Biochemist: The target is an SRPBCC domain-containing protein from Halobacteria: MRTIRTAVEIDASPSAVWDVLTDFSSYPAWNPHVPHASGDLRVGEAVDIVVRREGGKDRSMTVTITALEPERRLEWVGKLLSPRLFEGRHTLELEPLGEERTRLVNREELSGVFARFATTDEPERDYEAMNRALKTRVERAPSIA

The starting antibody Fv is: VH: QVQLQESGPGLVKPSETLSLTCTVSGFSDTDFFLHWVRQAPGKGLEWLGVILDDGSHQYNTPFTSRLTISVDTSKNQFSLKLSSVTAADTAVYYCARGDIVVFYHWGQGTLVTVSS VL: EIVLTQSPDFQSVTPKEKVTITCRASDSVEFFLHWYQQKPDQSPKLLIKHDDDPESGIPSRFSGSGSGTDFTLTINSLEAEDAATYYCQQISSDTITFGQGTKLEIK

This is the structural model for those sequences.
């Protein structure tokens, strides 16, 4: 199993961060790691995503939403046939640090014999780029609605 | 060198159970998985299912009610049973081994005919 | 389920001719697309893995290309021994599917 864990502090409320994370239609505008996501955002539903990694090909995959806890946690899981073959679990967790400050923990857990095809040599770079882009988008948005 | 050999009866009557064995040799990995694929006469390839050495498995959806794949890791033997067969199940049956995405090794295949 | 549709179904070909076989997926292929060659009365043989990576021992005249929904197998200078049926294959989260096959025959 390989775990990638990155974090960023965002000068915005958990609600403001959550609104950007759950607006799949805007992902092409800001998200360098997941430039596309579409489908019903509900636990148990399938969502089609594109994953972009530095130095690699874009990969399309269908994932299942496994957690959707408002202003706290978004998680999806992709697998090929069984977890022993491949499973990727991507979790975005929000920790309030105050009313207008939030910590994002961006975590991915990869397992199975195919996991070596799902990462690059320095995979943290892709998640850190996503974190920075999210921070920039949220902090430059109009005032809290 | 990995070698795969299918064996079993070549003729099965309608409504009975088709039963095949795949024997694997030259295999040295501790984690492995084996696929079953079939090919009806004059038609293309159809994936049936996969099994891992711990017995965990996944079947192609149309076969979930009729298919059983099993493994005996002490003998490196894999079994396929397909119940309630009809003429539509007449095919060459292959066992195949590969990684998650590609089949590197195929058995020679065994023709099973479903006929009265 | 991702359906793979190959074109053409069948083609009569002349040696030294460039031959192109296409494989179109009904939705984006999640990981990789692979190509297999099957000669009459033989088991399939892996030809191109991971979209465009020829398997060891495959002649350089074979190449793969494409991404997303559109993939191509090219034989740059056909030889008589290349008369066979060719299949594309993908893996998704719940199943493995093959294209219907493309049969090449020598004129």

Structural biologist: All the structures and binding outcomes here are computed predictions, not measurements.

Biochemist: Numbering each chain sequentially, the first mutation is VH Leu52Phe, in CDR-H2. The starting design has no reliable pose, so the leucine's contacts are unknown. Is the change tolerated without loss of affinity?

Structural biologist: Yes, and predicted affinity even improves, making this the running best. VH Phe52 rests against Arg84 and Leu85 in a target loop. The broad ring probably covers those side chains better than leucine can.

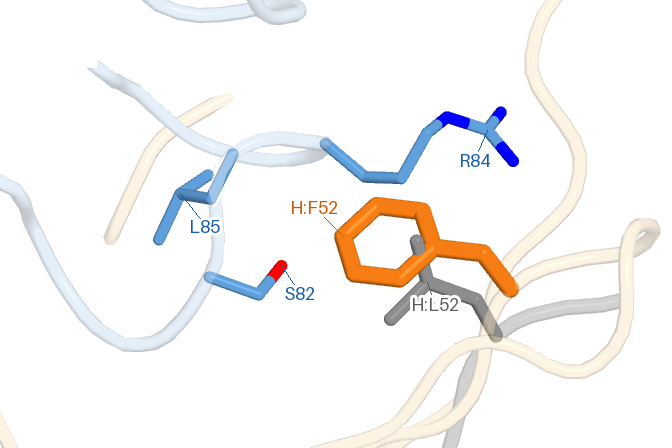
VH Leu52Phe, with the old side chain gray, the new one orange, and target Ser82, Arg84 and Leu85 blue. Only one of the repeated predictions is pictured each time, with dashes for its possible hydrogen bonds; the text counts only contacts that most of the models share.

Biochemist: VL Glu30, in CDR-L1, lies against target Ser60 and Met61 and hydrogen-bonds to the Thr62 backbone. Suppose someone swaps in VL Glu30Asp. Is that an upgrade?

Structural biologist: Yes, a predicted upgrade, and it is kept. The aspartate touches target Arg59 and bonds to Ser60 through both backbone and side chain. Its shorter reach may let the loop settle against this strand. Nearby, VL Phe31 trades target Leu80 for Lys57, and VL Phe32 trades Arg59 for Met61. The gain comes despite VL Asp51 losing its salt bridge to target Lys57 and VL Asp27 approaching the like-charged target Asp48.

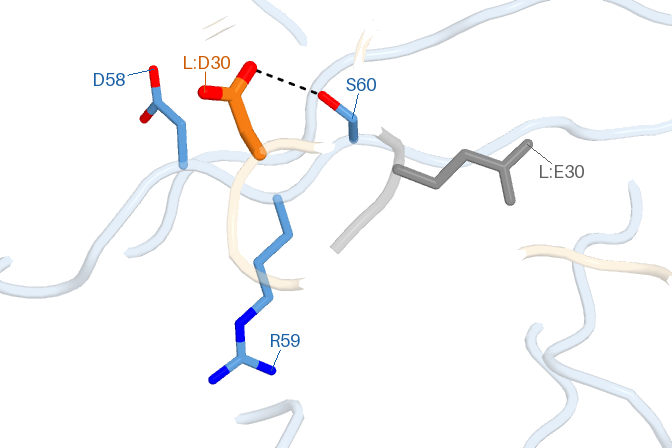
VL Glu30Asp by target Asp58, Arg59 and Ser60, with the old binder laid onto the new pose.

Biochemist: VH Phe52 covers target Arg84 and Leu85, while VH Ile100, in CDR-H3, meets Leu85, Val113 and Phe114. Quick check on VH Phe52Leu with VH Ile100Asp: gain, loss or wash?

Structural biologist: A large predicted loss, with no reliable pose. Removing the ring and putting a charge against a hydrophobic patch could both contribute.

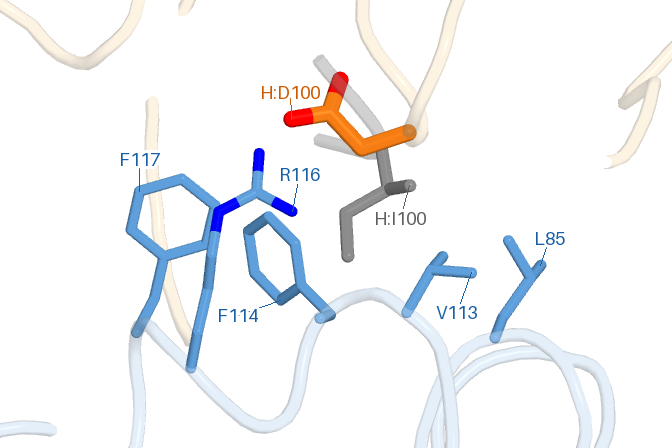
VH Ile100Asp with target Leu85, Val113, Phe114 and Phe117.

Biochemist: VH Asp31, in CDR-H1, forms a salt bridge with target Arg84 and touches Val113. Is VH Asp31Asn bad news for binding?

Structural biologist: Neither good nor bad in the prediction, so the running best keeps aspartate. Asparagine retains the contact with target Val113 but drops the salt bridge, which suggests this charge pair adds little.

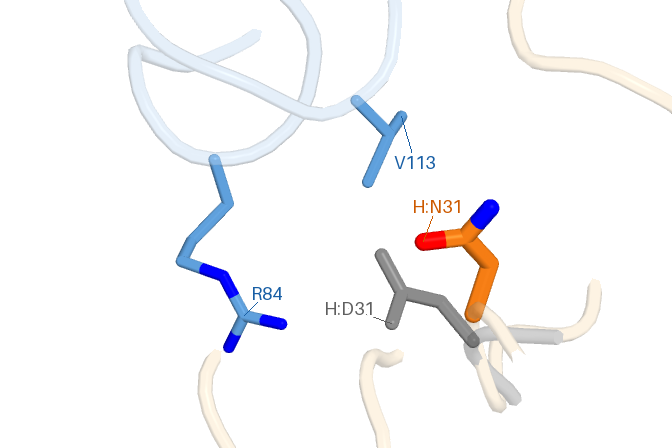
VH Asp31Asn with target Arg84 and Val113.

Biochemist: VH His35, in CDR-H1, only grazes target Leu81, and VH Ser56, in CDR-H2, just reaches Arg84. Are VH His35Tyr and VH Ser56Val together expected to increase affinity?

Structural biologist: Yes, an increase is expected, and both join the running best. The tyrosine brushes target Leu81, Leu85 and Phe114, and the valine sits against Arg84. VH Gln58 gains a hydrogen bond to the target's Leu81 backbone, though VL Phe32 leaves Phe114. Fuller coverage of the loop may explain the gain, but neither mutation can be credited alone.

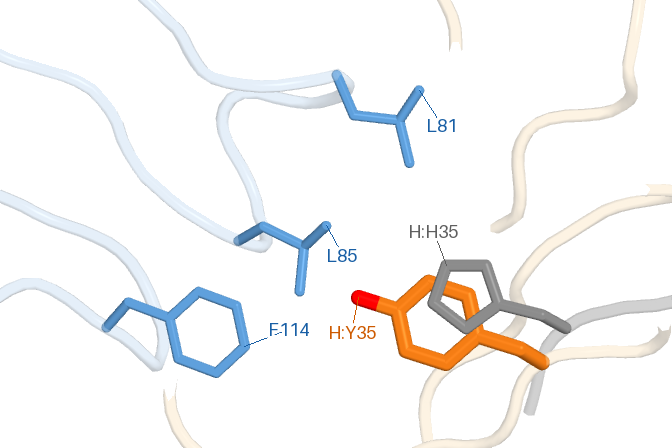
VH His35Tyr with target Leu81, Leu85 and Phe114.

Biochemist: VL Ser93, in CDR-L3, touches target Lys79 and makes backbone hydrogen bonds to it and Leu81. VH Phe52 still covers target Arg84 and Leu85. Weaker or stronger with VH Phe52Asp and VL Ser93Trp?

Structural biologist: Much weaker, as modelled, and no dependable pose emerges. Aspartate gives up the ring's packing, and tryptophan may crowd a close backbone pairing, but this round cannot separate the two.

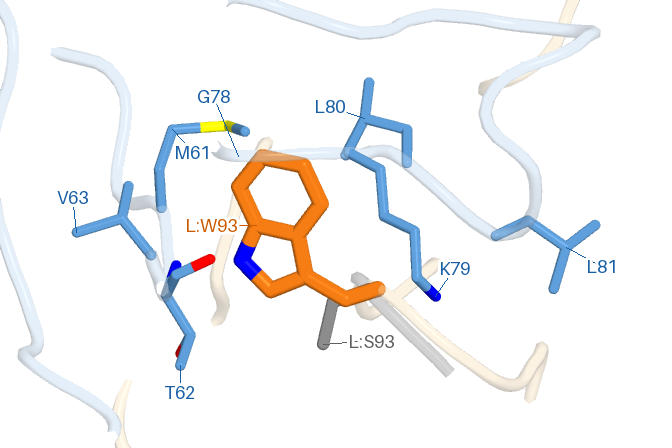
VL Ser93Trp by target Lys79, Leu80 and Leu81, with the variant laid onto the earlier pose.

Biochemist: VH Tyr35 lightly contacts target Leu81, Leu85 and Phe114, and VL Asp52, in CDR-L2, has a salt bridge to Lys57. Are VH Tyr35Trp and VL Asp52Glu tolerated together?

Structural biologist: No, predicted affinity falls sharply. Tryptophan presses on target Leu81 alone, while glutamate hardly reaches Lys57 and loses the bridge. Keeping the charge evidently doesn't guarantee the geometry, although either mutation could cause the drop.

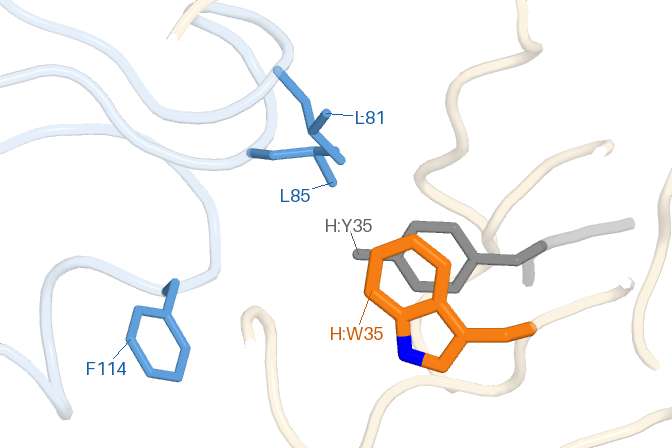
VH Tyr35Trp with target Leu81, Leu85 and Phe114.

Biochemist: In CDR-H2, VH Asp54 pairs with the charge of target Arg84, beside VH Phe52 on Arg84 and Leu85. Suppose VH Phe52Asn and VH Asp54Met go in. An upgrade?

Structural biologist: No, a steep predicted downgrade, and the antibody cannot be placed with confidence. The likely problem is that target Arg84 loses an aromatic partner and an acidic one at once.

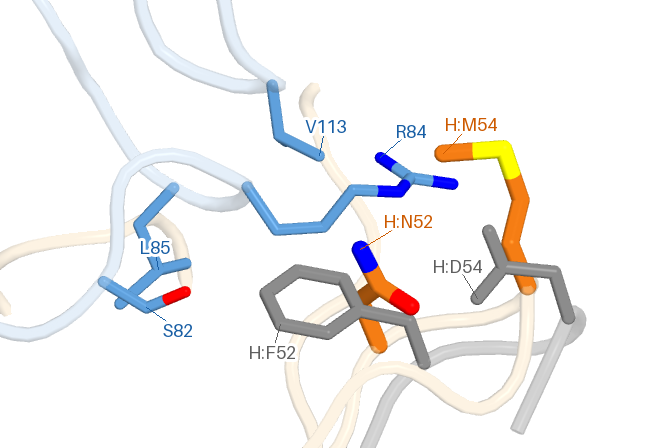
VH Asp54Met and VH Phe52Asn by target Arg84 and Leu85, with the variant laid onto the earlier pose.

Biochemist: Back to VL Ser93, with its backbone bonds to target Lys79 and Leu81. VL Ser93Tyr alone: gain, loss or wash?

Structural biologist: A large computed loss. Tyrosine keeps the bond to target Leu81 and still touches Lys79, but no longer bonds to it. VL Asp30 also loses hydrogen bonds to target Ser60, and VL Phe31 moves from Lys57 to Leu80. Bulk here seems to disturb neighbouring CDR-L1.

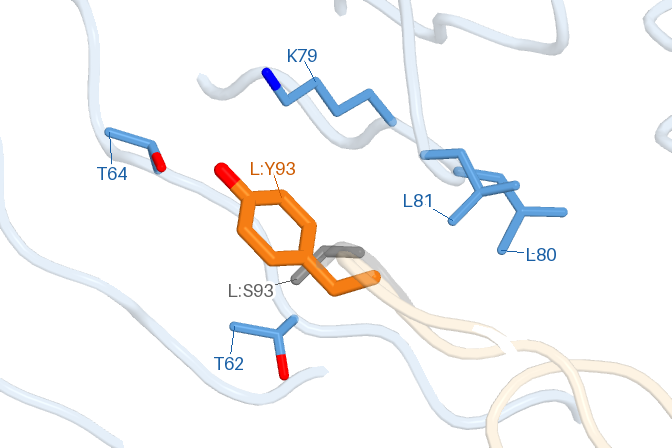
VL Ser93Tyr with target Thr62, Lys79 and Leu81.

Biochemist: VH Asp99, in CDR-H3, skims target Phe114, and VL Ser92, in CDR-L3, pairs backbone to backbone with Leu81. Is VH Asp99Met with VL Ser92Val bad news?

Structural biologist: Yes, very bad news for predicted binding. Methionine finds no stable contact, and valine lies on target Ser60 and Met61 without the Leu81 bond. VL Ser93 lets go of target Lys79. VH Tyr35 gains packing on target Leu81, and VL Phe31 on Phe114, but that apparently cannot replace the hydrogen bonds.

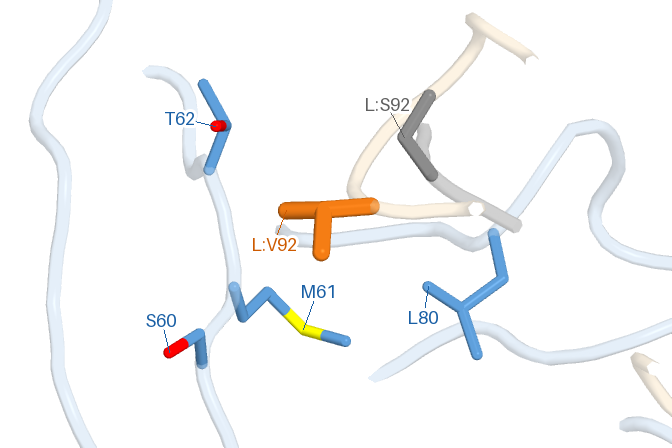
VL Ser92Val with target Ser60, Met61, Thr62 and Leu80.

Biochemist: VL Asp30 touches target Arg59 and hydrogen-bonds to Ser60. Is VL Asp30Leu expected to increase affinity?

Structural biologist: No, a large decrease is expected. Leucine contacts target Arg59, Met61 and Leu80, with a backbone bond to Arg59, but the Ser60 bonds vanish and the pose shifts. Among other changes, VH Asp31 regains its bridge to target Arg84, while VH Gln58 loses its bond to Leu81. Bonding to target Ser60 probably keeps the antibody aligned.

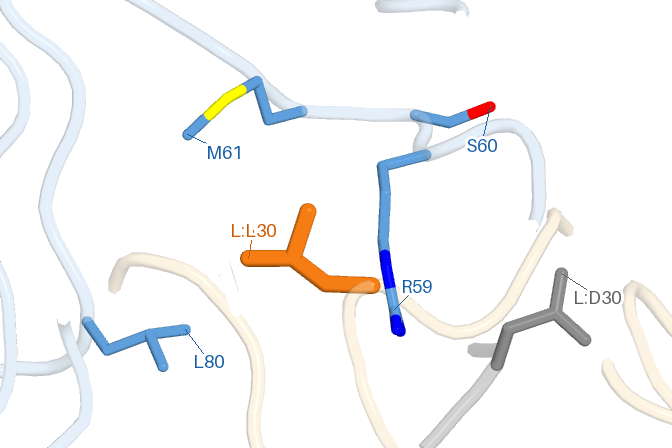
VL Asp30Leu by target Arg59, Ser60, Met61 and Leu80, with the old binder laid onto the new pose.

Biochemist: VL His50, in CDR-L2, makes a backbone hydrogen bond to target Lys57. Weaker or stronger with VL His50Glu?

Structural biologist: Far weaker in the prediction. That bond survives, so the local contact doesn't explain it. The cost may lie in CDR-L1: VL Asp30 switches a hydrogen bond from target Ser60 to Thr62, and VL Phe31 leaves Lys57 and Arg59 for Met61.

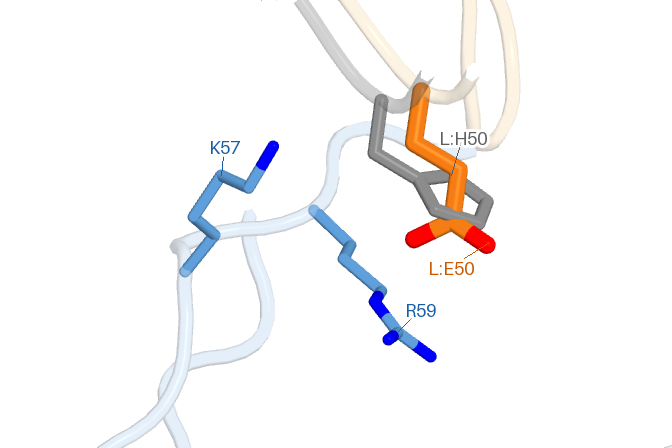
VL His50Glu with target Lys57 and Arg59.

Biochemist: VL Asp30Gln puts a neutral polar residue where aspartate holds target Arg59 and Ser60. Is that tolerated?

Structural biologist: No, much of the predicted affinity is lost. Glutamine makes a backbone bond to target Arg59 and lies against Ser60 and Met61, without the Ser60 bonds. The pose shifts, and VH Phe52 comes off target Leu85. With glutamate and leucine also behind aspartate, this position appears to favor a side chain both short and polar.

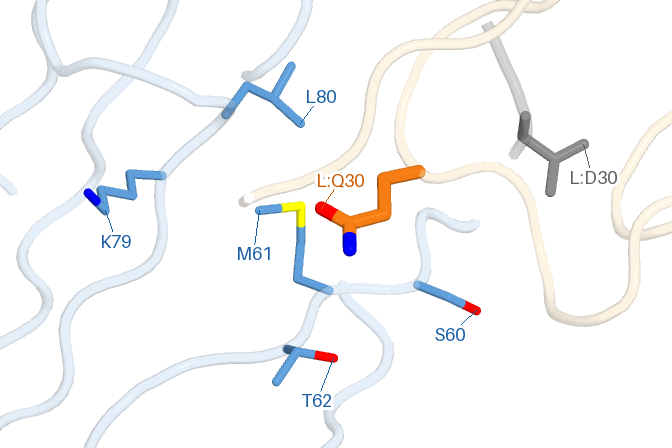
VL Asp30Gln by target Ser60, Met61 and Thr62, with the old binder laid onto the new pose.

Biochemist: Next door, VL Val29 has only a glancing contact with target Ser60. Suppose someone tries VL Val29Gln. An upgrade?

Structural biologist: No, a major downgrade as modelled. Glutamine bonds to target Thr62, and VL Asp51 recovers its bridge to Lys57. However, VL Ser28 loses its bond to target Ser60, and VL Phe31 and VL Phe32 lose Lys57 and Leu80, respectively. Valine may support the loop's shape.

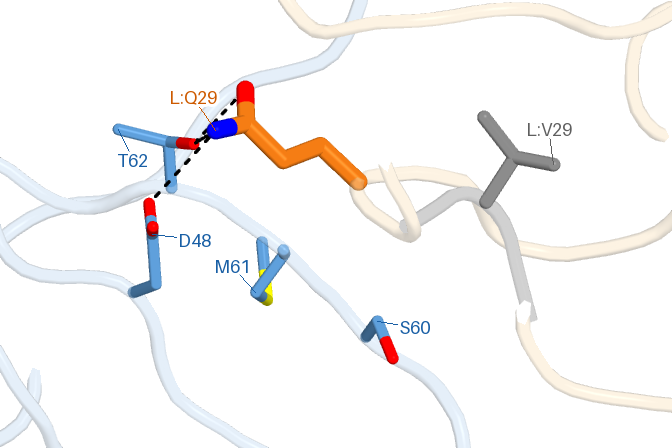
VL Val29Gln with target Asp48, Ser60, Met61 and Thr62.

Biochemist: VH Asp99 grazes target Phe114, and VL Ile91, in CDR-L3, rests on Leu81. Quick check on VH Asp99Trp with VL Ile91Met: gain, loss or wash?

Structural biologist: A heavy predicted loss. Tryptophan reaches target Phe117, and methionine spreads over Leu80, Leu81 and Leu85, but VL Ser92 loses its backbone bond to Leu81. Extra hydrophobic contact may again come at the expense of backbone pairing, though neither mutation is tested alone.

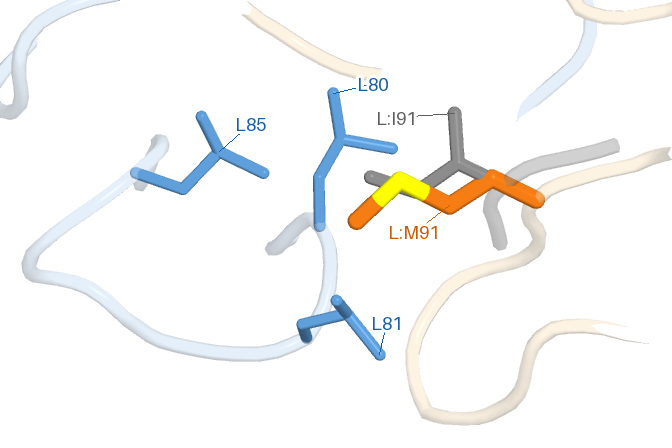
VL Ile91Met with target Leu80, Leu81 and Leu85.

Biochemist: In the running best, VH Ile100 now lies on target Phe117, with VH Phe52 on Arg84 and Leu85. Is VH Phe52Gln with VH Ile100Trp bad news?

Structural biologist: Yes, predicted binding is far worse, with no trustworthy pose to inspect. Losing the phenylalanine is a plausible cause, but the tryptophan might also be too large.

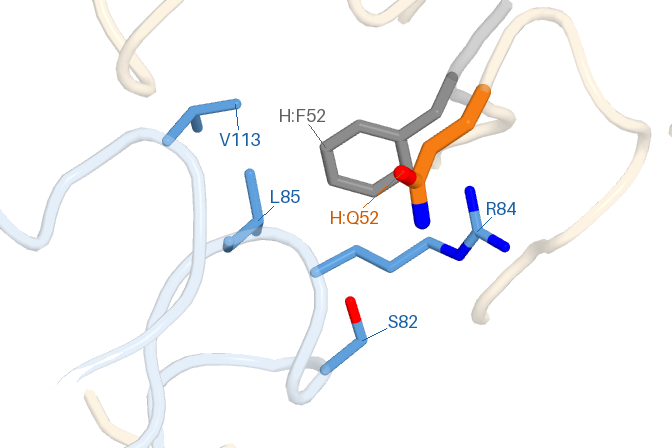
VH Phe52Gln with target Ser82, Arg84, Leu85 and Val113.

Biochemist: Which design is best overall?

Structural biologist: The one from round five, carrying VH Leu52Phe, VH His35Tyr, VH Ser56Val and VL Glu30Asp. It is predicted to bind far better than the start, with moderate confidence in the interface. Its sequence is: VH: QVQLQESGPGLVKPSETLSLTCTVSGFSDTDFFLYWVRQAPGKGLEWLGVIFDDGVHQYNTPFTSRLTISVDTSKNQFSLKLSSVTAADTAVYYCARGDIVVFYHWGQGTLVTVSS VL: EIVLTQSPDFQSVTPKEKVTITCRASDSVDFFLHWYQQKPDQSPKLLIKHDDDPESGIPSRFSGSGSGTDFTLTINSLEAEDAATYYCQQISSDTITFGQGTKLEIK

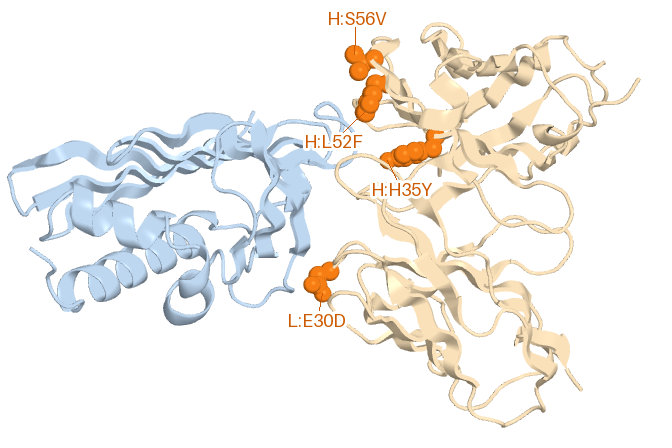
The final complex, with the target pale blue, the binder pale orange and side chains that differ from the start as orange spheres.

Biochemist: So what does this target want from a binder?

Structural biologist: Around target Arg84 and Leu85, the predictions favor an aromatic ring, VH Phe52, flanked by salt bridges from VH Asp53 and VH Asp54 and packing from VH Val56. Hydrophobic VH Phe33 and VH Ile100 cover the target's Val113, Phe114 and Phe117 patch.

Target Leu81 sits among VH Trp47, VL Ile91 and VL Ile96, with its backbone bonded by VH Gln58 and the backbones of two small residues, VL Ser92 and VL Ser93. Target Ser60 favors short, polar VL Asp30, helped by VL Ser28. The acids VL Asp52 and VL Asp94 meet target Lys57 and Lys79, respectively.

The predictions argue against longer or nonpolar replacements for VL Asp30, a bulky ring in place of VL Ser93, glutamine for VL Val29 and glutamate for VL His50. Every round that removes VH Phe52 also fares badly, though always with a second mutation. Above all, they favor preserving the hydrogen bonds to target Ser60 and Leu81 over adding hydrophobic bulk.